# Side-chain substitutions in an antibody Fv modelled against synaptotagmin

The starting design was an antibody Fv set against a largely helical surface of synaptotagmin. All structures and binding changes described here were predicted by computation, not measured.

Target sequence: MIKADPYVKIHLMQNGKRLKKKKTTIKKNTLNPYYNESFSFEVPFEQIQKVQVVVTVLDYDKIGKNDAIGKVFVGYNSTGAELRHWSDMLANPRRPIAQWHTLQVEEEVDAMLAVKK

Starting design: VH: DVQLQESGPSLVKPSQTLSLTCSVTGDSFIGGLYSWIRKFPGNRLEYMGYVTYFGQTNYNPSLKSRISITRDTSKNQYYLDLNSVTTEDTATYYCANLVMDYWGQGTLVTVSA VL: DIVLTQSPATLSVTPGNSVSLSCRASQSVRTDLHWYQQKSHESPRLLIKYASQRESGIPSRFSGSGSGTDFTLSINSVETEDFGMYFCQQDGSRPWTFGGGTKLEIK

Predicted starting complex, target first:
Amino acid sequence: MIKADPYVKIHLMQNGKRLKKKKTTIKKNTLNPYYNESFSFEVPFEQIQKVQVVVTVLDYDKIGKNDAIGKVFVGYNSTGAELRHWSDMLANPRRPIAQWHTLQVEEEVDAMLAVKK
Amino acid sequence: DVQLQESGPSLVKPSQTLSLTCSVTGDSFIGGLYSWIRKFPGNRLEYMGYVTYFGQTNYNPSLKSRISITRDTSKNQYYLDLNSVTTEDTATYYCANLVMDYWGQGTLVTVSA
Amino acid sequence: DIVLTQSPATLSVTPGNSVSLSCRASQSVRTDLHWYQQKSHESPRLLIKYASQRESGIPSRFSGSGSGTDFTLSINSVETEDFGMYFCQQDGSRPWTFGGGTKLEIK
């Protein structure tokens, strides 16, 4: 039986630097976690199009690094649904906007973010 | 609602710079990222690149050495400059928002001696 | 570069009949595949986004399906106003690319 205790890390990033970190609670023994959690980031107006919001889903029961189940980011240099979500948010600053995102392999996402190992 | 309109010359000589303006009206805000797309004879479309409100750009690598997309936010205008044009750059040029659900009417630019 | 291959290149149809247009990507674009219509002397019009989501104001006879590499635009009961060019477009991988188009014409 496959077990996972998933949680979600959210980083606000700019120029390869992690500026802020938030994380969800850990849901035990589930492959279908539900989080109803909300986080806010304060970003200066002139920086809003230069930042990235990086979402990493992790399995807590793992020891060591690279326990990411998957990763995705919205914001600067994203593409597809991620960039469209960011663009819609910027065009509609007082409206909540929901979007499905498909998690990608961490190494591929880190290459797009230009994060050094 | 956003409205876009291309303007500029319809004829450009080879080796010159093709320069176009996109004028944007309507609900334009910080998230107004704007694109240039061109359609060649024979119905082939090419995405050229975009510019953000703060001037950040992303270009199609096939054009990177020749293309420049800029903006003047006080005039709500965005610009395309394509250097060193050839007859192969003859196309209808469109401006559009980033997600391409609003398009200008397009302007035919012919590159000919 | 991701190549989008549309087939058929031309599709002749009698109004009232249904058709399907194919778009095949050279590698996966997940669901980051969009469909545009362009009629003569008009600008492209977004029909379907994210493979299957109909854009606001688009008639319900248009629908999209697929993911990964194989995508289909379906038009149920074609109307005379539907004749024109149809393009798929991907933004899943840079550079963003369009397919070569399918011309829908009256039989």

H: and L: mark the binder's heavy and light chains, and target residues have no prefix. Numbering runs sequentially along each chain and follows no antibody scheme.

The heavy chain covered Phe45, Glu46 and Gln49, chiefly through CDR-H2, while CDR-H3 rested on Leu83 and Arg84. The light chain followed the stretch from Asn77 to Arg84. There L:Arg94 and L:Asp32 hydrogen-bonded to the target backbone, and salt bridges joined L:Arg30 to Glu82 and L:Asp91 to Arg84. Each variant was compared with the template, the best design up to that point.

## 1. H:I30L, H:T52S

Together, H:I30L and H:T52S left computed binding about level. H:Leu30 lost the isoleucine's contact with Phe45. H:Ser52, lacking threonine's methyl group, no longer packed against Gln49 but still hydrogen-bonded to it. The starting design remained the template.

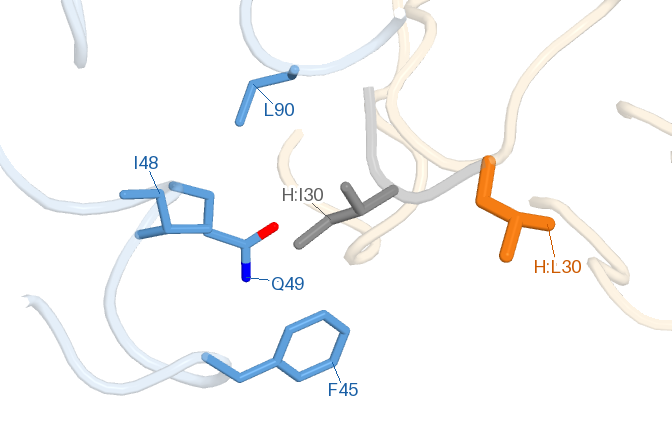
H:I30L near Phe45, Gln49 and Leu90, with the old side chain in gray, the new one in orange and target residues in blue. Only one of the repeated predictions is pictured each time, with dashes for its possible hydrogen bonds; the text goes by what most predictions agree on, which may be fewer bonds.

## 2. H:G31H, H:L33P, L:R94L

The calculation disfavored H:G31H with H:L33P and L:R94L. H:His31 gained a backbone hydrogen bond to Gln49, and H:Pro33 settled against Gln49, Trp86 and Leu90. However, L:Leu94 could not reproduce arginine's bonds to the Asn77 and Ser78 backbone, and the H:Thr52 hydrogen bond and L:Arg30 salt bridge also disappeared. These polar losses may have outweighed the added packing.

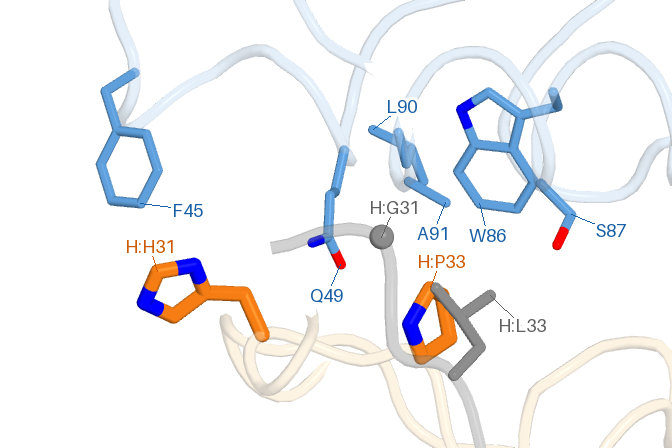
H:L33P and H:G31H beside Gln49, Trp86, Leu90 and Ala91.

## 3. H:T52S, H:Q56I, L:E55M, L:W96F

With H:T52S, H:Q56I, L:E55M and L:W96F, the modelled interaction got stronger. H:Ile56 kept the Tyr76 contact and added Gln49 and Lys50, whose methylene groups can accommodate a nonpolar neighbor. H:Ser52 still bonded to Gln49, and position L:55 stayed off the interface.

L:Phe96 traded tryptophan's hydrogen bond to Thr79 for packing, while L:Gly92 took over a backbone bond to Thr79 from L:Asp91. L:Arg94 also gained contacts with Asn77 and Thr79. Better packing may explain the gain, although no substitution was tested alone. All four were carried forward.

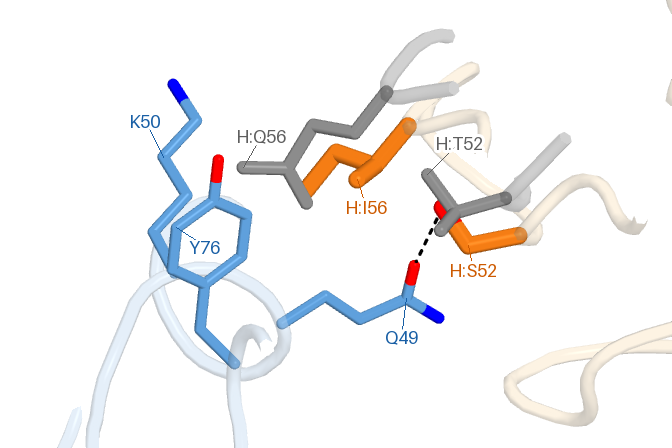
H:Q56I and H:T52S with Gln49, Lys50 and Tyr76.

## 4. L:D32G, L:R94L

Pairing L:D32G with L:R94L sent computed binding sharply down. L:Gly32 gave up both the contact with Gly80 and the hydrogen bond to the Ala81 backbone. L:Leu94 still lay against Asn77 and Thr79 but made none of arginine's hydrogen bonds. This suggested that the exposed target backbone needed polar partners as well as cover.

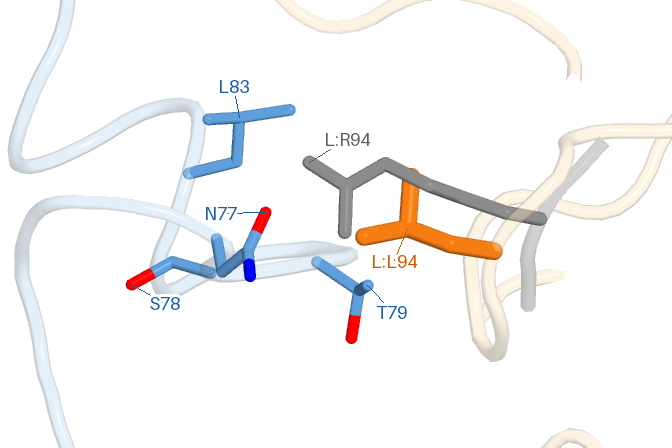
L:R94L alongside Asn77, Ser78 and Thr79.

## 5. H:G31Q, H:L33Y, H:Y53S, H:V99T

H:G31Q, H:L33Y, H:Y53S and H:V99T were jointly predicted to be tolerated, with no clear gain. H:Gln31 reached Phe45, Leu90 and Ala91, and H:Tyr33 lay against Ser87 and Leu90. H:Ser53 bonded to Gln49 but lost the ring contact with Phe45, while H:Thr99 met Arg84 much as valine had. Gains and losses appeared to cancel, and the template was kept.

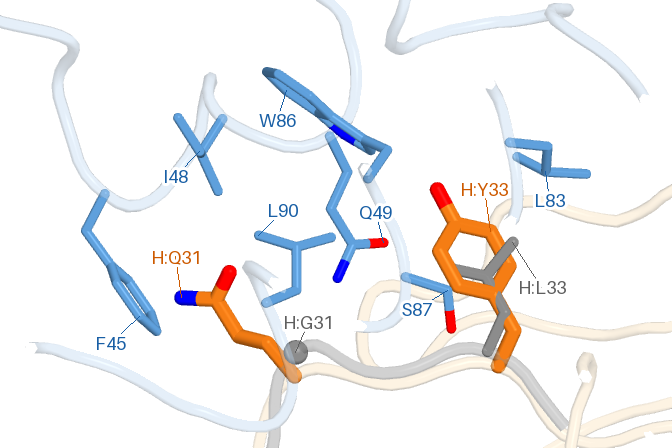
H:L33Y and H:G31Q among Phe45, Gln49, Ser87 and Leu90.

## 6. H:Y53F, H:I56D, L:D91L

The combination of H:Y53F, H:I56D and L:D91L was predicted to be severely damaging. The variant could not be placed reliably on the target, so its contacts were unknown. Chemically, L:Leu91 could not keep the salt bridge to Arg84, and H:Asp56 put a charge where isoleucine had packed against Gln49, Lys50 and Tyr76. Either change may have contributed.

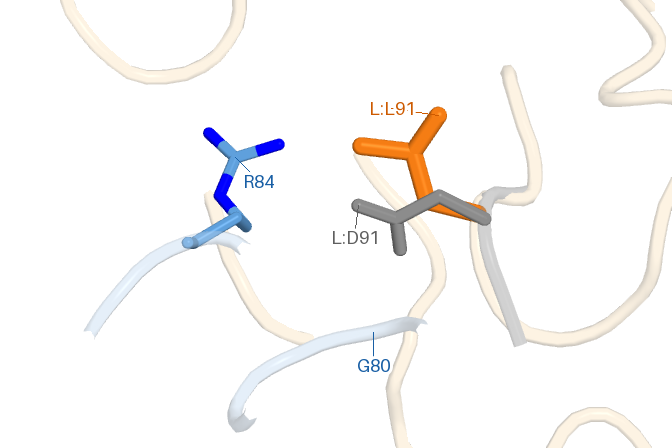
L:D91L near Gly80 and Arg84, with the variant superimposed on the template's pose.

## 7. H:S28T, H:G31P, H:F54I, H:I56Y

Introducing H:S28T, H:G31P, H:F54I and H:I56Y weakened the modelled interaction. The H:Phe54 ring had spanned Phe45, Glu46 and Gln49, whereas isoleucine reached only Gln49 and Lys50. Positions H:31 and H:54 both lost backbone hydrogen bonds to Gln49. Because H:Tyr56 kept its predecessor's partners and H:28 was peripheral, the losses around Phe45 and Gln49 seemed the likelier cause.

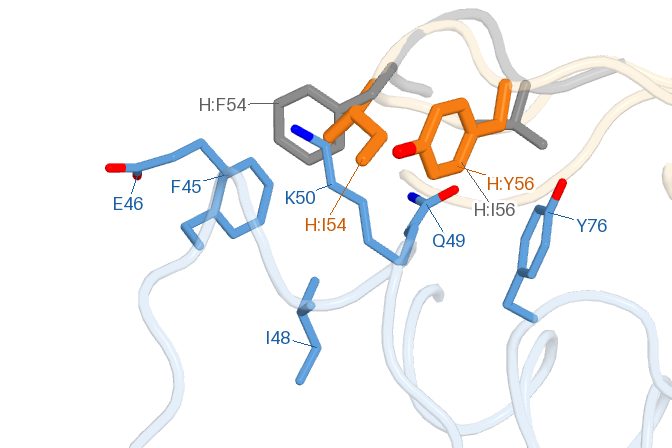
H:F54I and H:I56Y facing Phe45, Glu46, Gln49, Lys50 and Tyr76.

## 8. H:M100R, L:H34Y, L:Y50L

The variant carrying H:M100R, L:H34Y and L:Y50L was favored by the calculation. Methionine had made no lasting contact, but H:Arg100, a long hydrogen-bond donor, reached the Ala91 backbone. L:Tyr34 preserved histidine's bonding and packing with Arg84, while the smaller L:Leu50 kept Ala81 and released Arg84 and Gln99. The bond to Ala91 plausibly helped, though contacts shifted elsewhere too. This variant became the template.

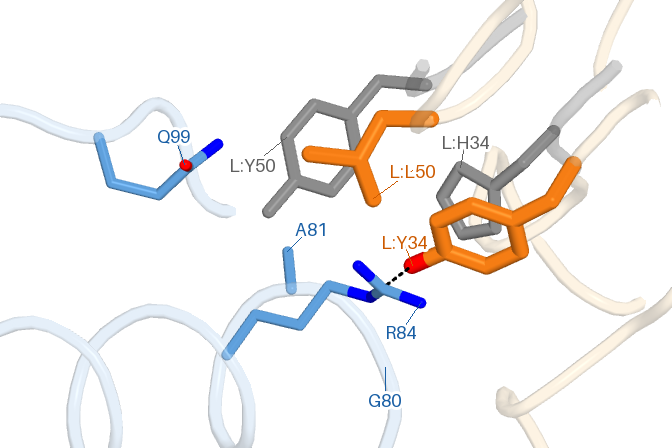
L:Y50L and L:H34Y next to Ala81, Arg84 and Gln99.

## 9. H:L98Y, L:D32N, L:D91P

As a set, H:L98Y, L:D32N and L:D91P were expected to reduce affinity. L:Pro91 retained the backbone bond with Gly80 but lost the salt bridge to Arg84, and H:Tyr98 replaced a backbone bond to Arg84 with packing. L:Asn32 kept its Ala81 bond and removed a negative charge near Glu82. Apparently neither that relief nor a new salt bridge from H:Asp101 to Arg84 was enough to compensate.

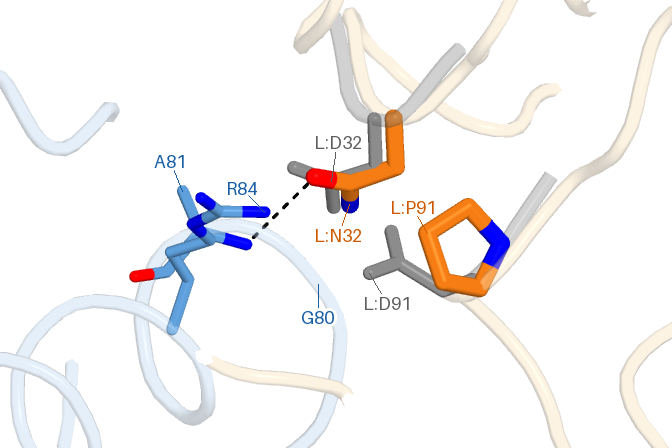
L:D91P and L:D32N with Gly80, Ala81 and Arg84.

## 10. H:I30V, L:D32T

After H:I30V and L:D32T, the modelled interaction was much weaker. L:Thr32 still touched Gly80 but lost the hydrogen bond to the Ala81 backbone. Position H:30 switched from Leu90 to Phe45, which H:Tyr53 no longer contacted. The Ala81 bond may have mattered more than repulsion from Glu82, although these modest changes did not fully explain so large a drop.

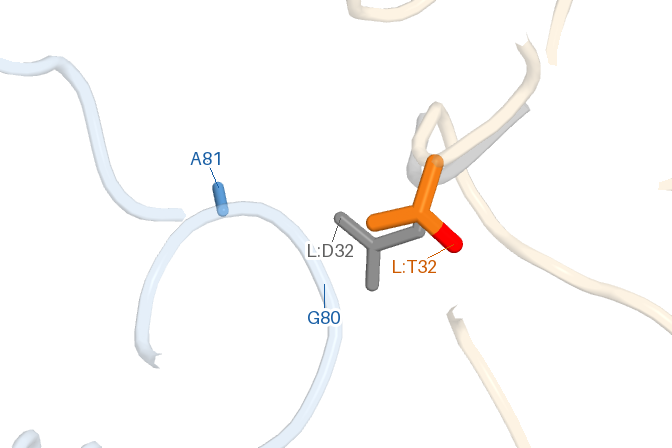
L:D32T beside Gly80 and Ala81.

## 11. H:Y53R, H:L98W, H:R100L, L:D32S

H:Y53R, H:L98W, H:R100L and L:D32S together lowered computed binding. H:Arg53 only grazed Phe45, H:Trp98 met Leu83 instead of bonding to Arg84, and H:Leu100 lost the link to Ala91. The short L:Ser32 scarcely reached Gly80 or Ala81. With losses at every substituted position, no single cause could be assigned.

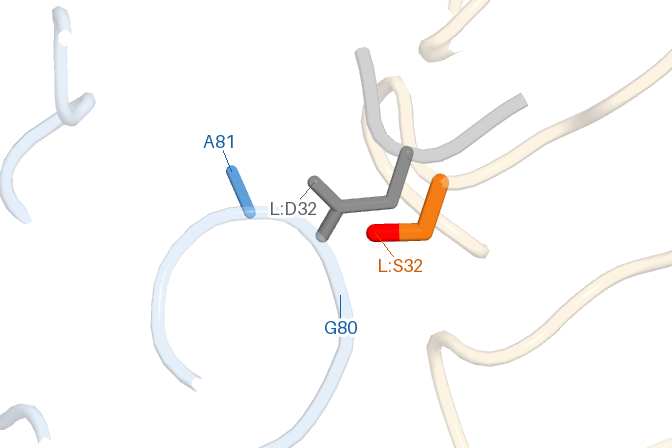
L:D32S near Gly80 and Ala81.

## 12. H:L98D, H:V99S, L:R94S

The variant with H:L98D, H:V99S and L:R94S was strongly disfavored by the calculation. L:Ser94 lost arginine's hydrogen bonds to Asn77 and Ser78, probably for lack of reach. H:Asp98 and H:Ser99 made only glancing contact with Arg84. The added acid formed no salt bridge there, and the existing one from L:Asp91 was lost.

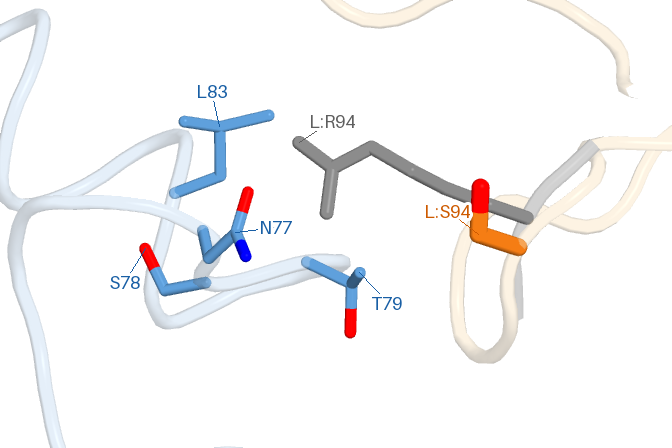
L:R94S with Asn77, Ser78, Thr79 and Leu83.

## 13. H:I30F, H:I56F, L:Y34S, L:D91W

Combining H:I30F, H:I56F, L:Y34S and L:D91W was predicted to be damaging. H:Phe30 stayed on Leu90, and H:Phe56 shifted from Tyr76 to Gln49 and Lys50. L:Trp91 packed against Leu83 but could not form a salt bridge, while L:Ser34 fell out of contact. Arg84 thus lost polar partners and lay near the positively charged L:Lys49, a likely penalty.

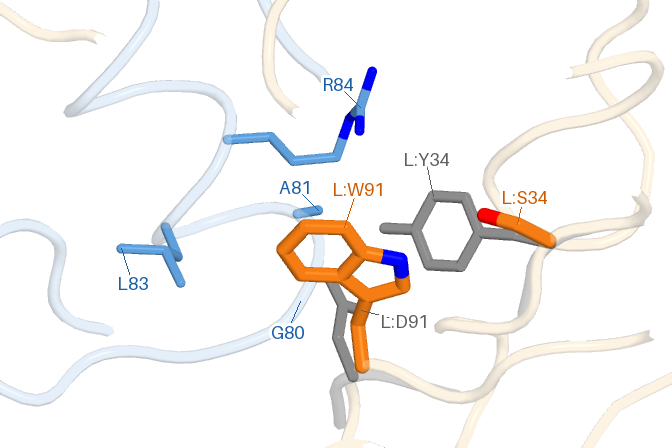
L:D91W and L:Y34S around Gly80, Leu83 and Arg84.

## 14. H:S52D, L:Y34G

H:S52D with L:Y34G made little difference to computed binding, and the template stood. H:Asp52 kept a hydrogen bond to Gln49 and added packing. L:Gly34 lost contact with Arg84, but L:Leu50 now lay against that residue and the L:Asp91 salt bridge survived. The hydrogen bond from L:34 therefore seemed dispensable in this setting.

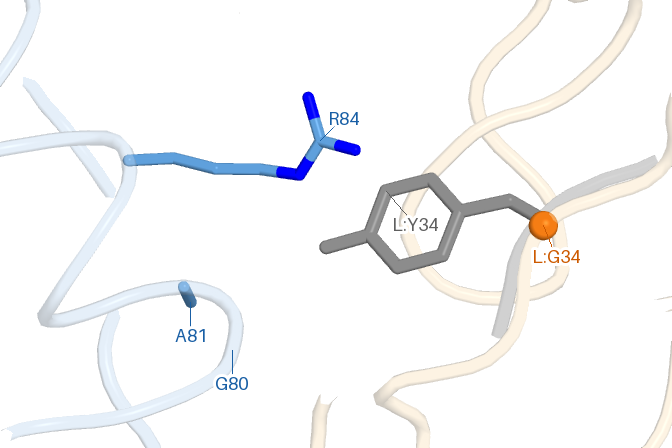
L:Y34G near Gly80, Ala81 and Arg84.

## 15. H:I30L, L:Y34H

H:I30L and L:Y34H together were expected to enhance affinity, and both were kept. The restored L:His34 engaged Arg84 as tyrosine had. Position H:30 moved from Leu90 to Phe45, while Gln49 gained a backbone hydrogen bond from H:Phe54 and packing from H:Ile56. A closer heavy-chain fit may explain the result. In variant 1, H:Leu30 had made no stable contact, so its role probably depended on its surroundings.

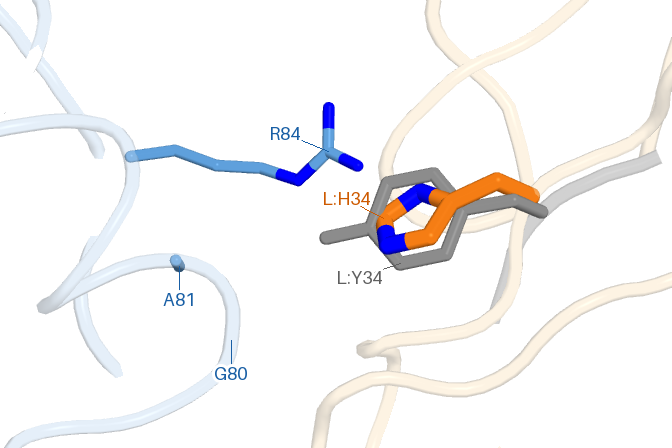
L:Y34H beside Gly80, Ala81 and Arg84.

## The resulting design and the target's preferences

Variant 15 was the best overall, with a confidently modelled interface and far stronger predicted binding than the starting design. It carried H:I30L, H:T52S, H:Q56I, H:M100R, L:Y50L, L:E55M and L:W96F.

Final design: VH: DVQLQESGPSLVKPSQTLSLTCSVTGDSFLGGLYSWIRKFPGNRLEYMGYVSYFGITNYNPSLKSRISITRDTSKNQYYLDLNSVTTEDTATYYCANLVRDYWGQGTLVTVSA VL: DIVLTQSPATLSVTPGNSVSLSCRASQSVRTDLHWYQQKSHESPRLLIKLASQRMSGIPSRFSGSGSGTDFTLSINSVETEDFGMYFCQQDGSRPFTFGGGTKLEIK

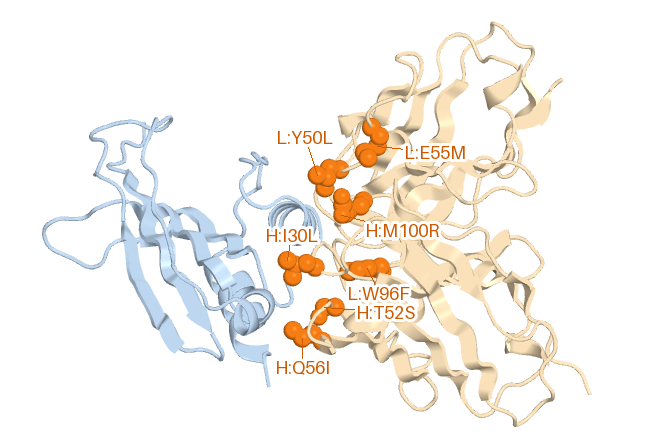
The final complex, with the target in pale blue, the binder in pale orange and side chains that differ from the start as orange spheres.

Because substitutions always came in groups, preferences at single positions remained inferences. On the light chain, the predictions favored polar anchors: L:Asp91 paired with Arg84, L:Asp32 bonded to the Ala81 backbone, and the long L:Arg94 extended along Asn77 to Thr79. Every variant that replaced any of them had lower computed binding. L:Arg30 also paired with Glu82 but was never varied.

Around these anchors, the predictions favored nonpolar packing, with H:Leu30 and an aromatic H:Phe54 on Phe45, H:Ile56 on Tyr76, H:Val99 and L:Leu50 against Arg84, and L:Phe96 on Leu83. A small polar residue at H:52 suited Gln49, and H:Arg100 extended the interface to Ala91. The calculations argued against uncharged replacements for L:Asp32 or L:Asp91, shorter side chains at L:94, and added hydrophobic bulk at the expense of those polar contacts.